Variants of an antibody Fv against an Arthrobacter DUF1918 domain-containing protein

The Fv covered a surface of the Arthrobacter DUF1918 domain-containing protein formed by β-strands and neighbouring loops, where several arginines lay beside a nonpolar patch. None of the binders described here was made or assayed; their structures and binding effects are all predictions.

Target sequence: MTLPTITATPTRIRNLGALRRGDAVEARIENDVQYRGRVVRTAPGVGLVWIREDEGGDRRTVSQSDYSIWRVPEVA

Starting Fv: VH: QVQLVQSGAEVKKPGASVKVSCKAFGYIYGDLDAHWVRQAPGQGLEWVGWILLNLGLTNYAQKFQGRVTMTRDTSISTAYMELSRLRSDDTAVYYCARLSDDTGALDIWGQGTMVTVSS VL: DIQMTQSPSSVSASVGDRVTIACRASESVYDDLNWYQQRPGKAPQLLIYAADNLHSGVPSRFSGSGSGTDFTLTINSLQPEDFATYYCQQNLNSLLTFGGGTKLEIK

The two are predicted to dock like this:
Amino acid sequence: MTLPTITATPTRIRNLGALRRGDAVEARIENDVQYRGRVVRTAPGVGLVWIREDEGGDRRTVSQSDYSIWRVPEVA
Amino acid sequence: QVQLVQSGAEVKKPGASVKVSCKAFGYIYGDLDAHWVRQAPGQGLEWVGWILLNLGLTNYAQKFQGRVTMTRDTSISTAYMELSRLRSDDTAVYYCARLSDDTGALDIWGQGTMVTVSS
Amino acid sequence: DIQMTQSPSSVSASVGDRVTIACRASESVYDDLNWYQQRPGKAPQLLIYAADNLHSGVPSRFSGSGSGTDFTLTINSLQPEDFATYYCQQNLNSLLTFGGGTKLEIK
């Protein structure tokens, strides 16, 4: 008897206060990934998250009014 | 490196408003997170709020909501803090400071602006 | 709002002493806790960021520790120039609060 395989998938984060600095996230428009990166900081009260993009290392200010934010699980 | 230079000391009467400026020199790239922190004589540090210079978005400490307005002029790399309906307990040194993305901390501070409110 | 409580409010110590300063948050701020030094008549200066990282140019006798709600600043082998007031500060959710400060006086 084998245990069910747990597949780590991105989950939608509606409360930006649930994000931590260093979390891997995606910013999506209609489920299409626009940016991937790591959380630098958040301002949940104004709907903002700052990310450092994985590619190029650019800092992006991402508004929850324009993007859905998804936490990407850390897998080895 | 970035240097923050503030406007000079102000003396005001109760009920007036004050507008303090904070000009950034040597700013190279990216948005400036300008924070305002005040310190009454002999007292601790009190956060007032922040403004993003490029986007113009603001966030104020609840205590100052309705009395503080933060603005900016990006053409001269300057942030402003205006505090209205002044009262004697608003007497303080007002600092501007930059929050660094690398540290998450206020790593560059202006020299401070003394605002005195007295009748 | 997240309240930050520092203790003690003041401390007297001698050159060469080890001094510890405590900072407690009313709820977890994870490691988003910074320490500042303010010398009389001067603007604050960053000492420690993200709980335990020394800012550039800060002497190694300063160290920070803690996570969650309880944090400590330690000064090993106190020097005369360390006479100052020290503040902790959290920035979780980009809403900053400072501790009440700890004044360090040289005996």

HC and LC denote the binder's heavy and light chains, and numbering is sequential along each chain rather than by an antibody scheme. Each candidate was built on and compared with the reference, meaning the best design up to that point, initially the starting Fv.

(1) LC Asp32→Ser replaced a CDR-L1 residue that formed a salt bridge with Arg21 in a target loop. The mutation was predicted to be neutral and was not retained. Serine made no stable contact with the target. The adjacent LC Asp31 also paired with target Arg21, which may have made a second carboxylate dispensable.

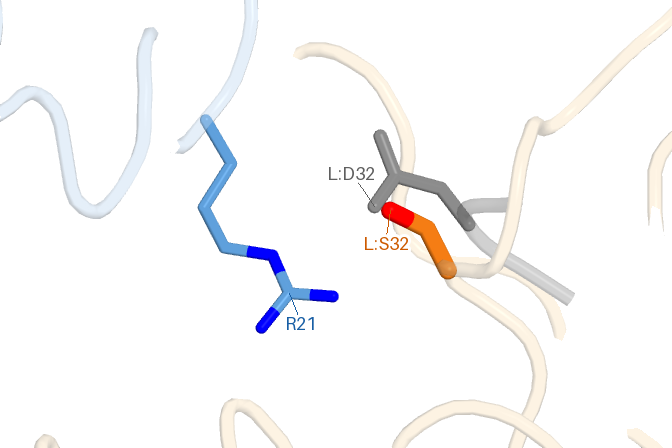
LC Asp32→Ser beside target Arg21, with the old side chain in gray, the new one in orange and the target residue in blue. The close-ups each come from a single predicted structure, whose polar contacts are dashed; the text goes by what most predictions agree on, which may be fewer bonds.

(2) HC Gly104→Glu added a side chain at a CDR-H3 position that had no persistent target contact. The calculation strongly favored this candidate, and it became the reference. The glutamate lay against target Val40 and formed a salt bridge with target Arg59, both strand residues. Reaching a positive charge while covering nonpolar surface probably outweighed two losses, the packing of HC Leu55 against target Thr61 and the salt bridge from HC Asp102 to target Arg52.

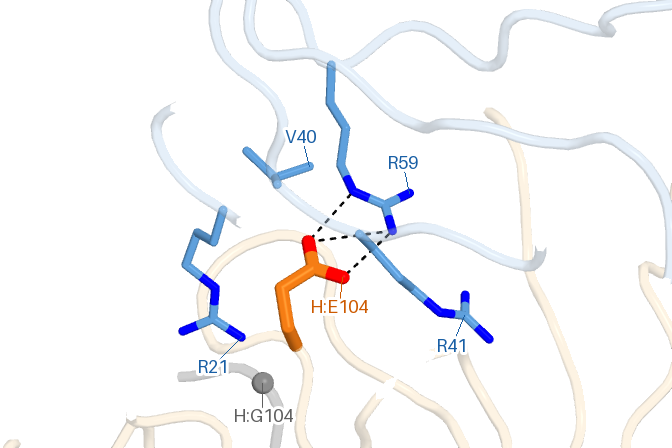
HC Gly104→Glu with target Arg21, Val40, Arg41 and Arg59.

(3) HC Asp101→His changed a CDR-H3 residue that rested against target Arg59, formed a salt bridge with it and made a backbone hydrogen bond to target Arg52. The candidate ranked better and was carried forward. Histidine kept the packing and the backbone bond, exchanging the salt bridge for a hydrogen bond, while HC Glu104 gained a salt bridge to target Arg41. With that glutamate already paired to target Arg59, a polar ring may have been a suitable partner here.

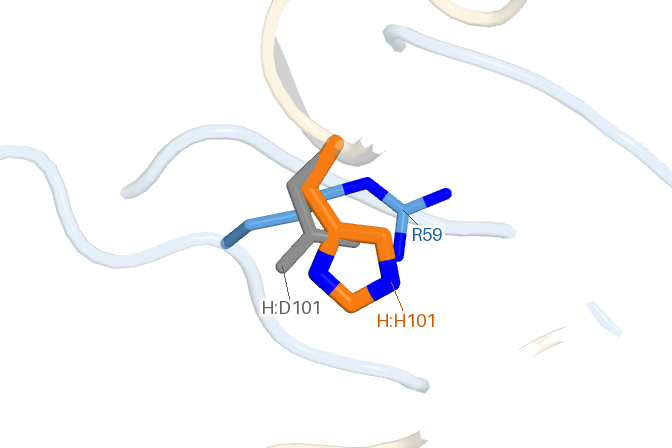
HC Asp101→His next to target Arg59.

(4) LC Asn93→Gln lengthened a CDR-L3 amide that hydrogen-bonded to target Thr42 and contacted target Pro44. Predicted binding was essentially unchanged, so the reference stood. Glutamine preserved the proline contact without the hydrogen bond, suggesting that this bond contributed little.

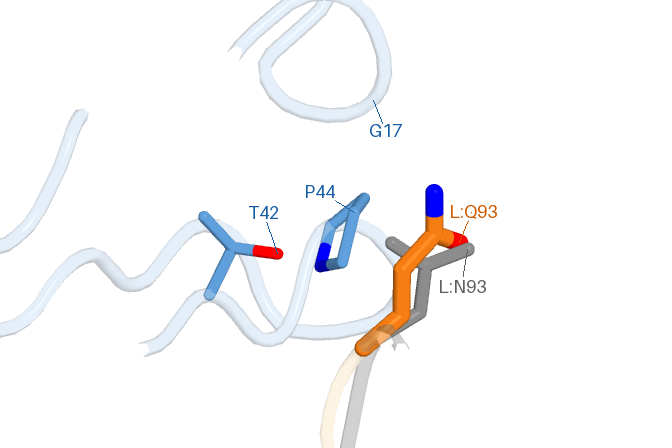
LC Asn93→Gln with target Gly17, Thr42 and Pro44.

(5) HC Leu52→Asp + HC Leu57→Arg replaced two CDR-H2 leucines that lay against target Trp50 and Leu48, respectively. The pair was predicted to be highly deleterious and was discarded. The complex could not be modelled reliably, leaving the new contacts unknown. Charged groups are costly to bury against nonpolar side chains, which offered a plausible explanation, although neither mutation was examined alone.

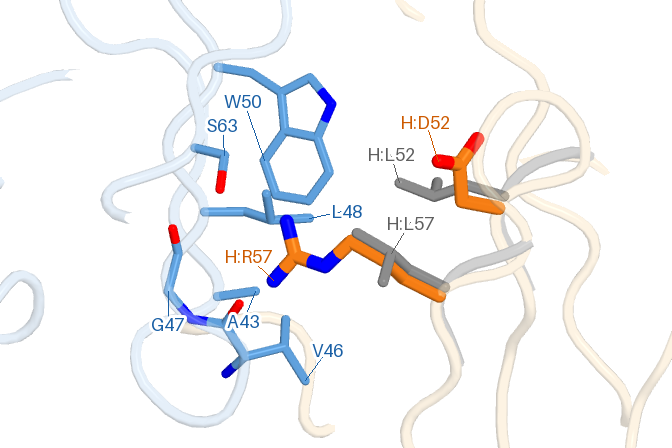
HC Leu52→Asp + HC Leu57→Arg, superimposed on the reference pose, near target Val46, Leu48 and Trp50.

(6) HC Asp33→Glu + LC Asn91→Asp altered two neighbours of target Arg41: the CDR-H1 aspartate formed a salt bridge with it, and the CDR-L3 asparagine only grazed it. Together the mutations were predicted to boost binding, and both entered the reference. Each new carboxylate paired with target Arg41, while HC Glu104 gave up its bridge to that residue. Engaging the arginine from both chains may have supplied the gain, but the two contributions could not be separated.

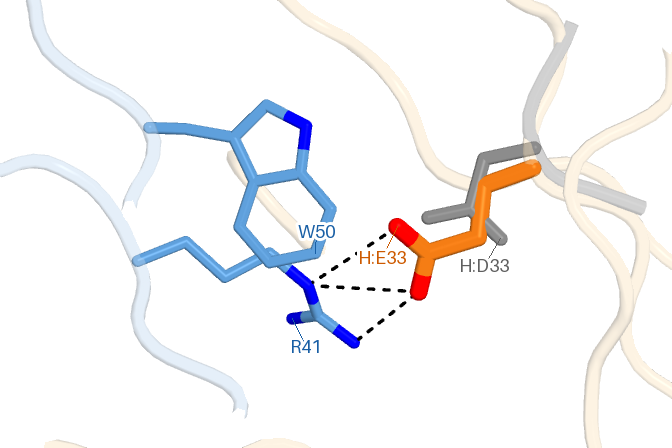
HC Asp33→Glu with target Arg41 and Trp50.

(7) HC His101→Asp + HC Glu104→Asp changed both CDR-H3 partners of target Arg59. The histidine also made a backbone hydrogen bond to target Arg52, and the glutamate covered target Val40. This candidate was predicted to bind worse and was dropped. Both aspartates formed salt bridges with target Arg59, but HC Asp104 lay against target Arg41 instead of Val40, and LC Tyr30 lost its hydrogen bond to target Arg20. The shorter reach at HC position 104 may have mattered, though that mutation was not isolated.

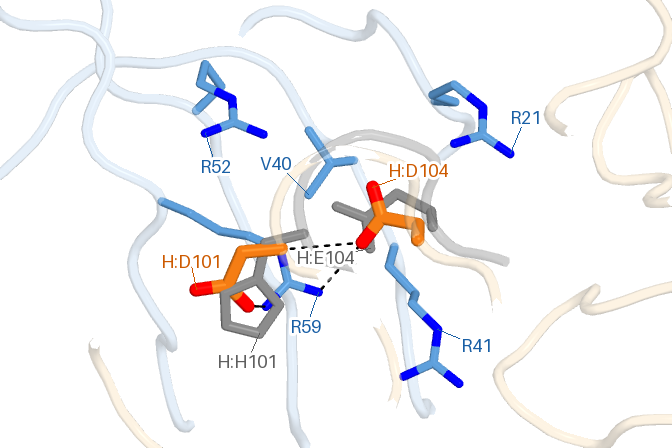
HC His101→Asp + HC Glu104→Asp among target Val40, Arg41, Arg52 and Arg59.

(8) HC Asn59→Leu placed a nonpolar side chain at a CDR-H2 position touching target Val46. The calculation showed no clear preference, and asparagine was kept. Leucine contacted target Gly45 as well as Val46. Elsewhere, target Arg41 gained packing from HC Glu104 and lost its salt bridge with LC Asp91, so small gains and losses may have cancelled.

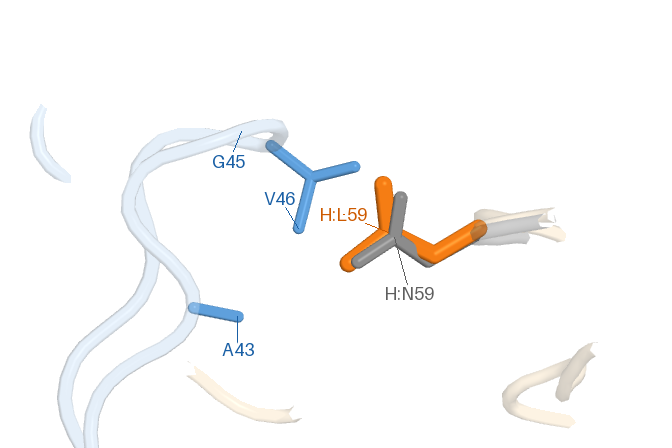
HC Asn59→Leu with target Ala43, Gly45 and Val46.

(9) HC Leu57→Ile shifted the branch point of a side chain resting on target Leu48. The candidate ranked about level with the reference and was not adopted. Isoleucine reached both Val46 and Leu48 of the target, while target Arg20 traded its hydrogen bond with LC Tyr30 for a salt bridge with LC Asp32. Either aliphatic residue appeared to suit this nonpolar patch.

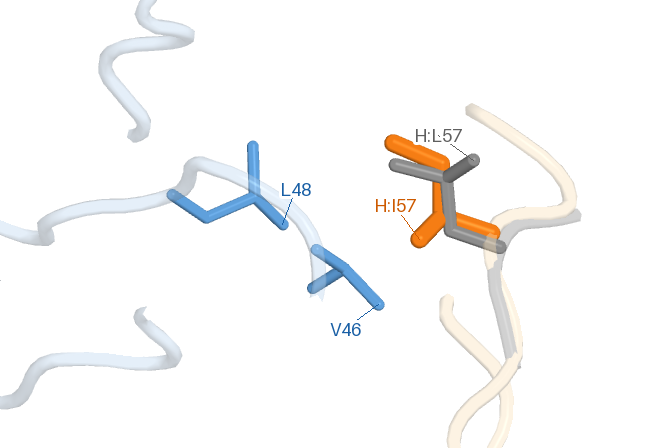
HC Leu57→Ile beside target Val46 and Leu48.

(10) HC Leu57→Ile + HC His101→Asp replaced the leucine contacting target Leu48 and the histidine bonded to target Arg52 and Arg59. The combination was predicted to be neutral, leaving the reference in place. Isoleucine again added target Val46, aspartate restored a salt bridge to target Arg59, and the hydrogen bond from LC Tyr30 to target Arg20 was lost. Because isoleucine alone had been neutral, the earlier advantage of histidine seemed to depend on its surroundings. The result also pointed to HC Glu104→Asp as the likelier liability in candidate 7.

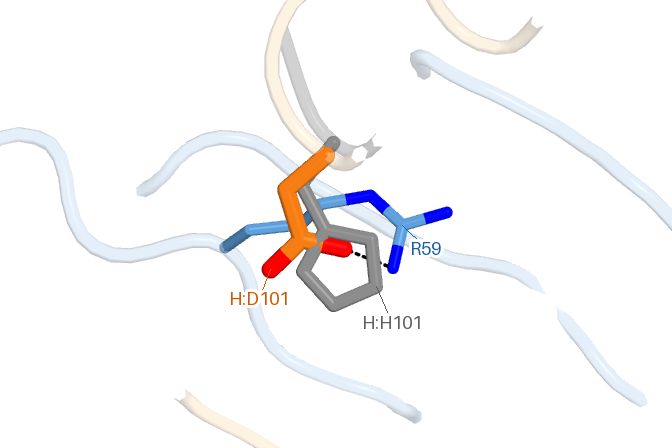
HC His101→Asp next to target Arg59.

(11) LC Leu96→Asn introduced an amide at a CDR-L3 position in marginal contact with target Arg41. It made little difference to predicted binding, and leucine remained. Asparagine had no lasting target contact, consistent with a peripheral role. Target Arg20 switched from its LC Tyr30 hydrogen bond to an LC Asp32 salt bridge. As in candidate 8, the bridge from LC Asp91 to target Arg41 disappeared without a net penalty.

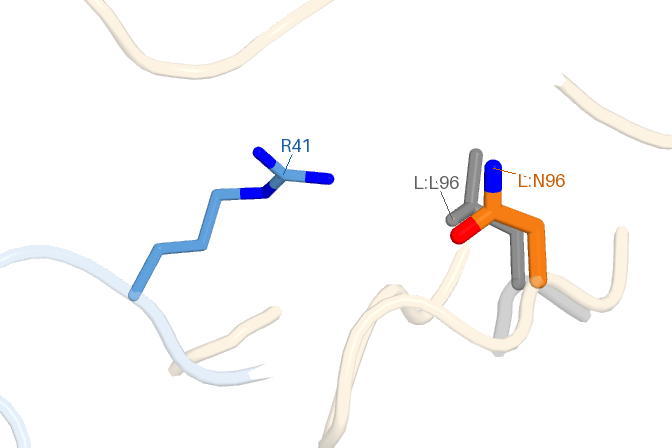
LC Leu96→Asn near target Arg41.

(12) HC Glu104→Trp put a large aromatic ring in place of the glutamate that covered target Val40 and paired with target Arg59. The mutation was predicted to diminish binding sharply and was rejected. Tryptophan touched target Val40, Arg41 and Arg59 but could form no salt bridge, and the backbone hydrogen bond of HC His101 moved from target Arg52 to Arg59. Broader packing apparently could not replace a well-placed negative charge among these arginines.

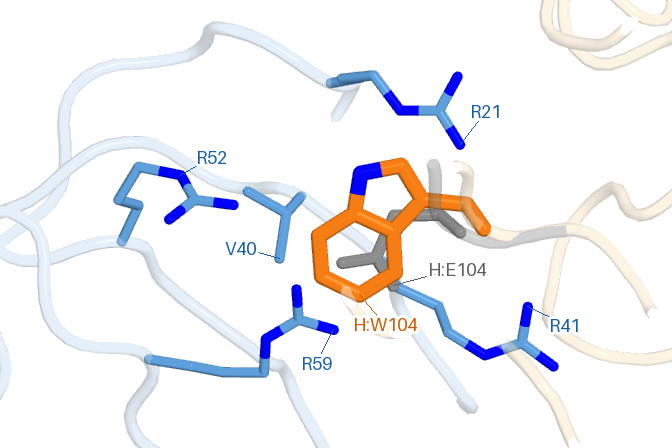
HC Glu104→Trp with target Val40, Arg41, Arg52 and Arg59.

(13) LC Ser94→Ile replaced a CDR-L3 serine that touched target Ala43 and hydrogen-bonded to target Arg41 and the backbone of target Thr42, partly through its own backbone. The candidate ranked far worse, and serine was retained. Isoleucine lay against those residues and target Trp50 but made none of the hydrogen bonds. CDR-H2 also lost contacts, from HC Trp50, Leu52 and Asn59 to target Ala43, Trp50 and Val46, respectively. The branched side chain probably both disrupted the polar pairing and crowded the adjoining interface.

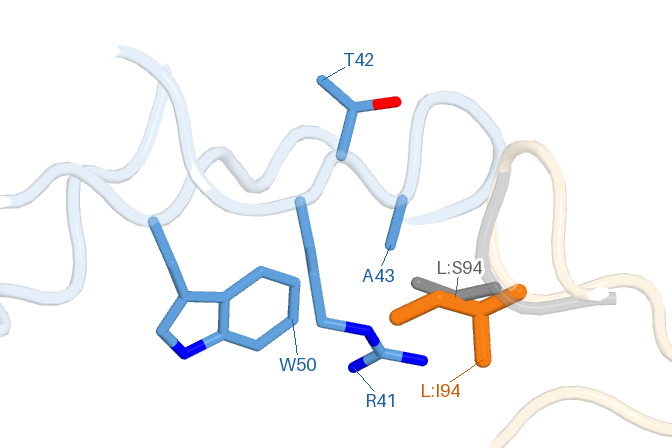
LC Ser94→Ile with target Arg41, Thr42, Ala43 and Trp50.

(14) HC Glu33→Tyr + LC Ser94→Gln replaced a salt-bridge partner of target Arg41 and the serine bonded to target Arg41 and Thr42. The pair was strongly disfavored by the calculation and was not kept. Tyrosine lost the salt bridge and instead packed against and hydrogen-bonded to target Trp50. Glutamine preserved a bond to target Arg41 and the backbone pairing with target Thr42, but lacked the serine's additional bond to that backbone. Lost charge, added bulk or both could have been responsible.

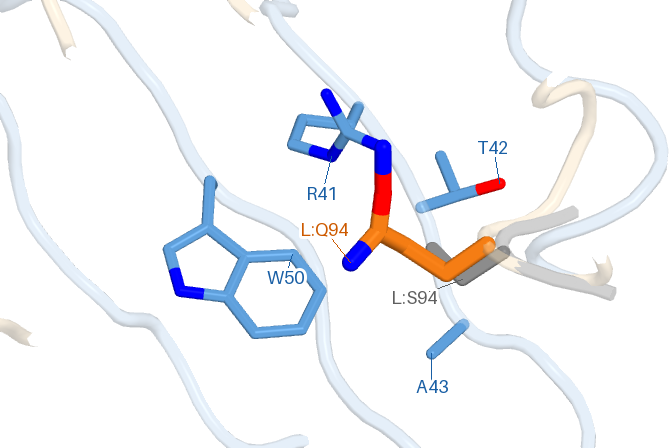
LC Ser94→Gln with target Arg41, Thr42, Ala43 and Trp50.

(15) LC Tyr30→Gln removed a CDR-L1 aromatic residue that lay along target Arg20 and hydrogen-bonded to it. The candidate was predicted to bind about as well as the reference, which stayed unchanged. Glutamine maintained the packing without the hydrogen bond, implying that neither the ring nor that bond was essential.

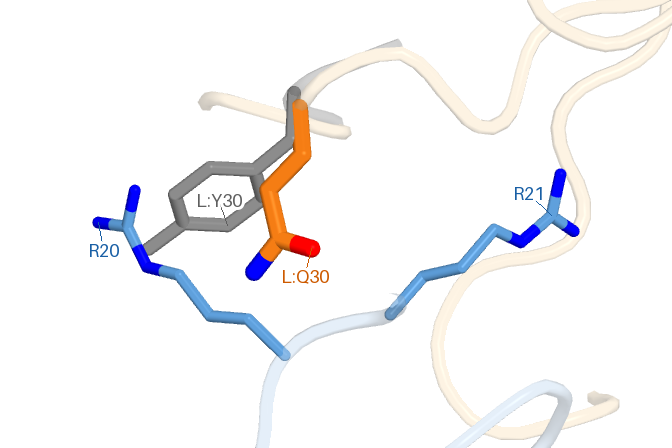
LC Tyr30→Gln beside target Arg20 and Arg21.

The best design overall was candidate 6, which carried HC Asp33→Glu + HC Asp101→His + HC Gly104→Glu + LC Asn91→Asp. It ranked far better than the starting Fv, and its interface was predicted with confidence.

Final Fv: VH: QVQLVQSGAEVKKPGASVKVSCKAFGYIYGDLEAHWVRQAPGQGLEWVGWILLNLGLTNYAQKFQGRVTMTRDTSISTAYMELSRLRSDDTAVYYCARLSHDTEALDIWGQGTMVTVSS VL: DIQMTQSPSSVSASVGDRVTIACRASESVYDDLNWYQQRPGKAPQLLIYAADNLHSGVPSRFSGSGSGTDFTLTINSLQPEDFATYYCQQDLNSLLTFGGGTKLEIK

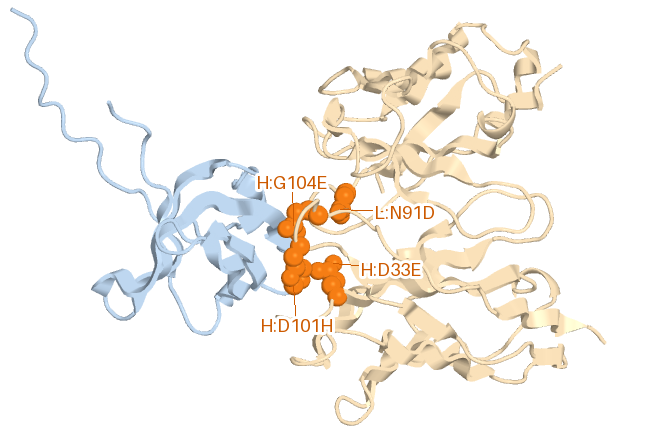
The final complex, with the target in pale blue, the binder in pale orange and the side chains that differ from the start as orange spheres.

Taken together, the predictions favored carboxylates placed to reach target Arg41 and Arg59. The clearest case was HC Glu104, which combined a salt bridge with packing against target Val40. HC Glu33 and LC Asp91 were favored as a pair around target Arg41, whereas the preference for histidine over aspartate at HC position 101 depended on context. A small hydrogen-bonding serine suited LC position 94, next to the backbone of target Thr42. Over the nonpolar patch, the favored design retained HC Trp50, HC Leu52 and an aliphatic residue at HC position 57. LC positions 30, 32, 93 and 96 and HC position 59 each tolerated the one substitution tried. The calculations argued against tryptophan at HC position 104, isoleucine at LC position 94, enlarging HC position 33 and LC position 94 together, and replacing both CDR-H2 leucines over the nonpolar patch with charged residues.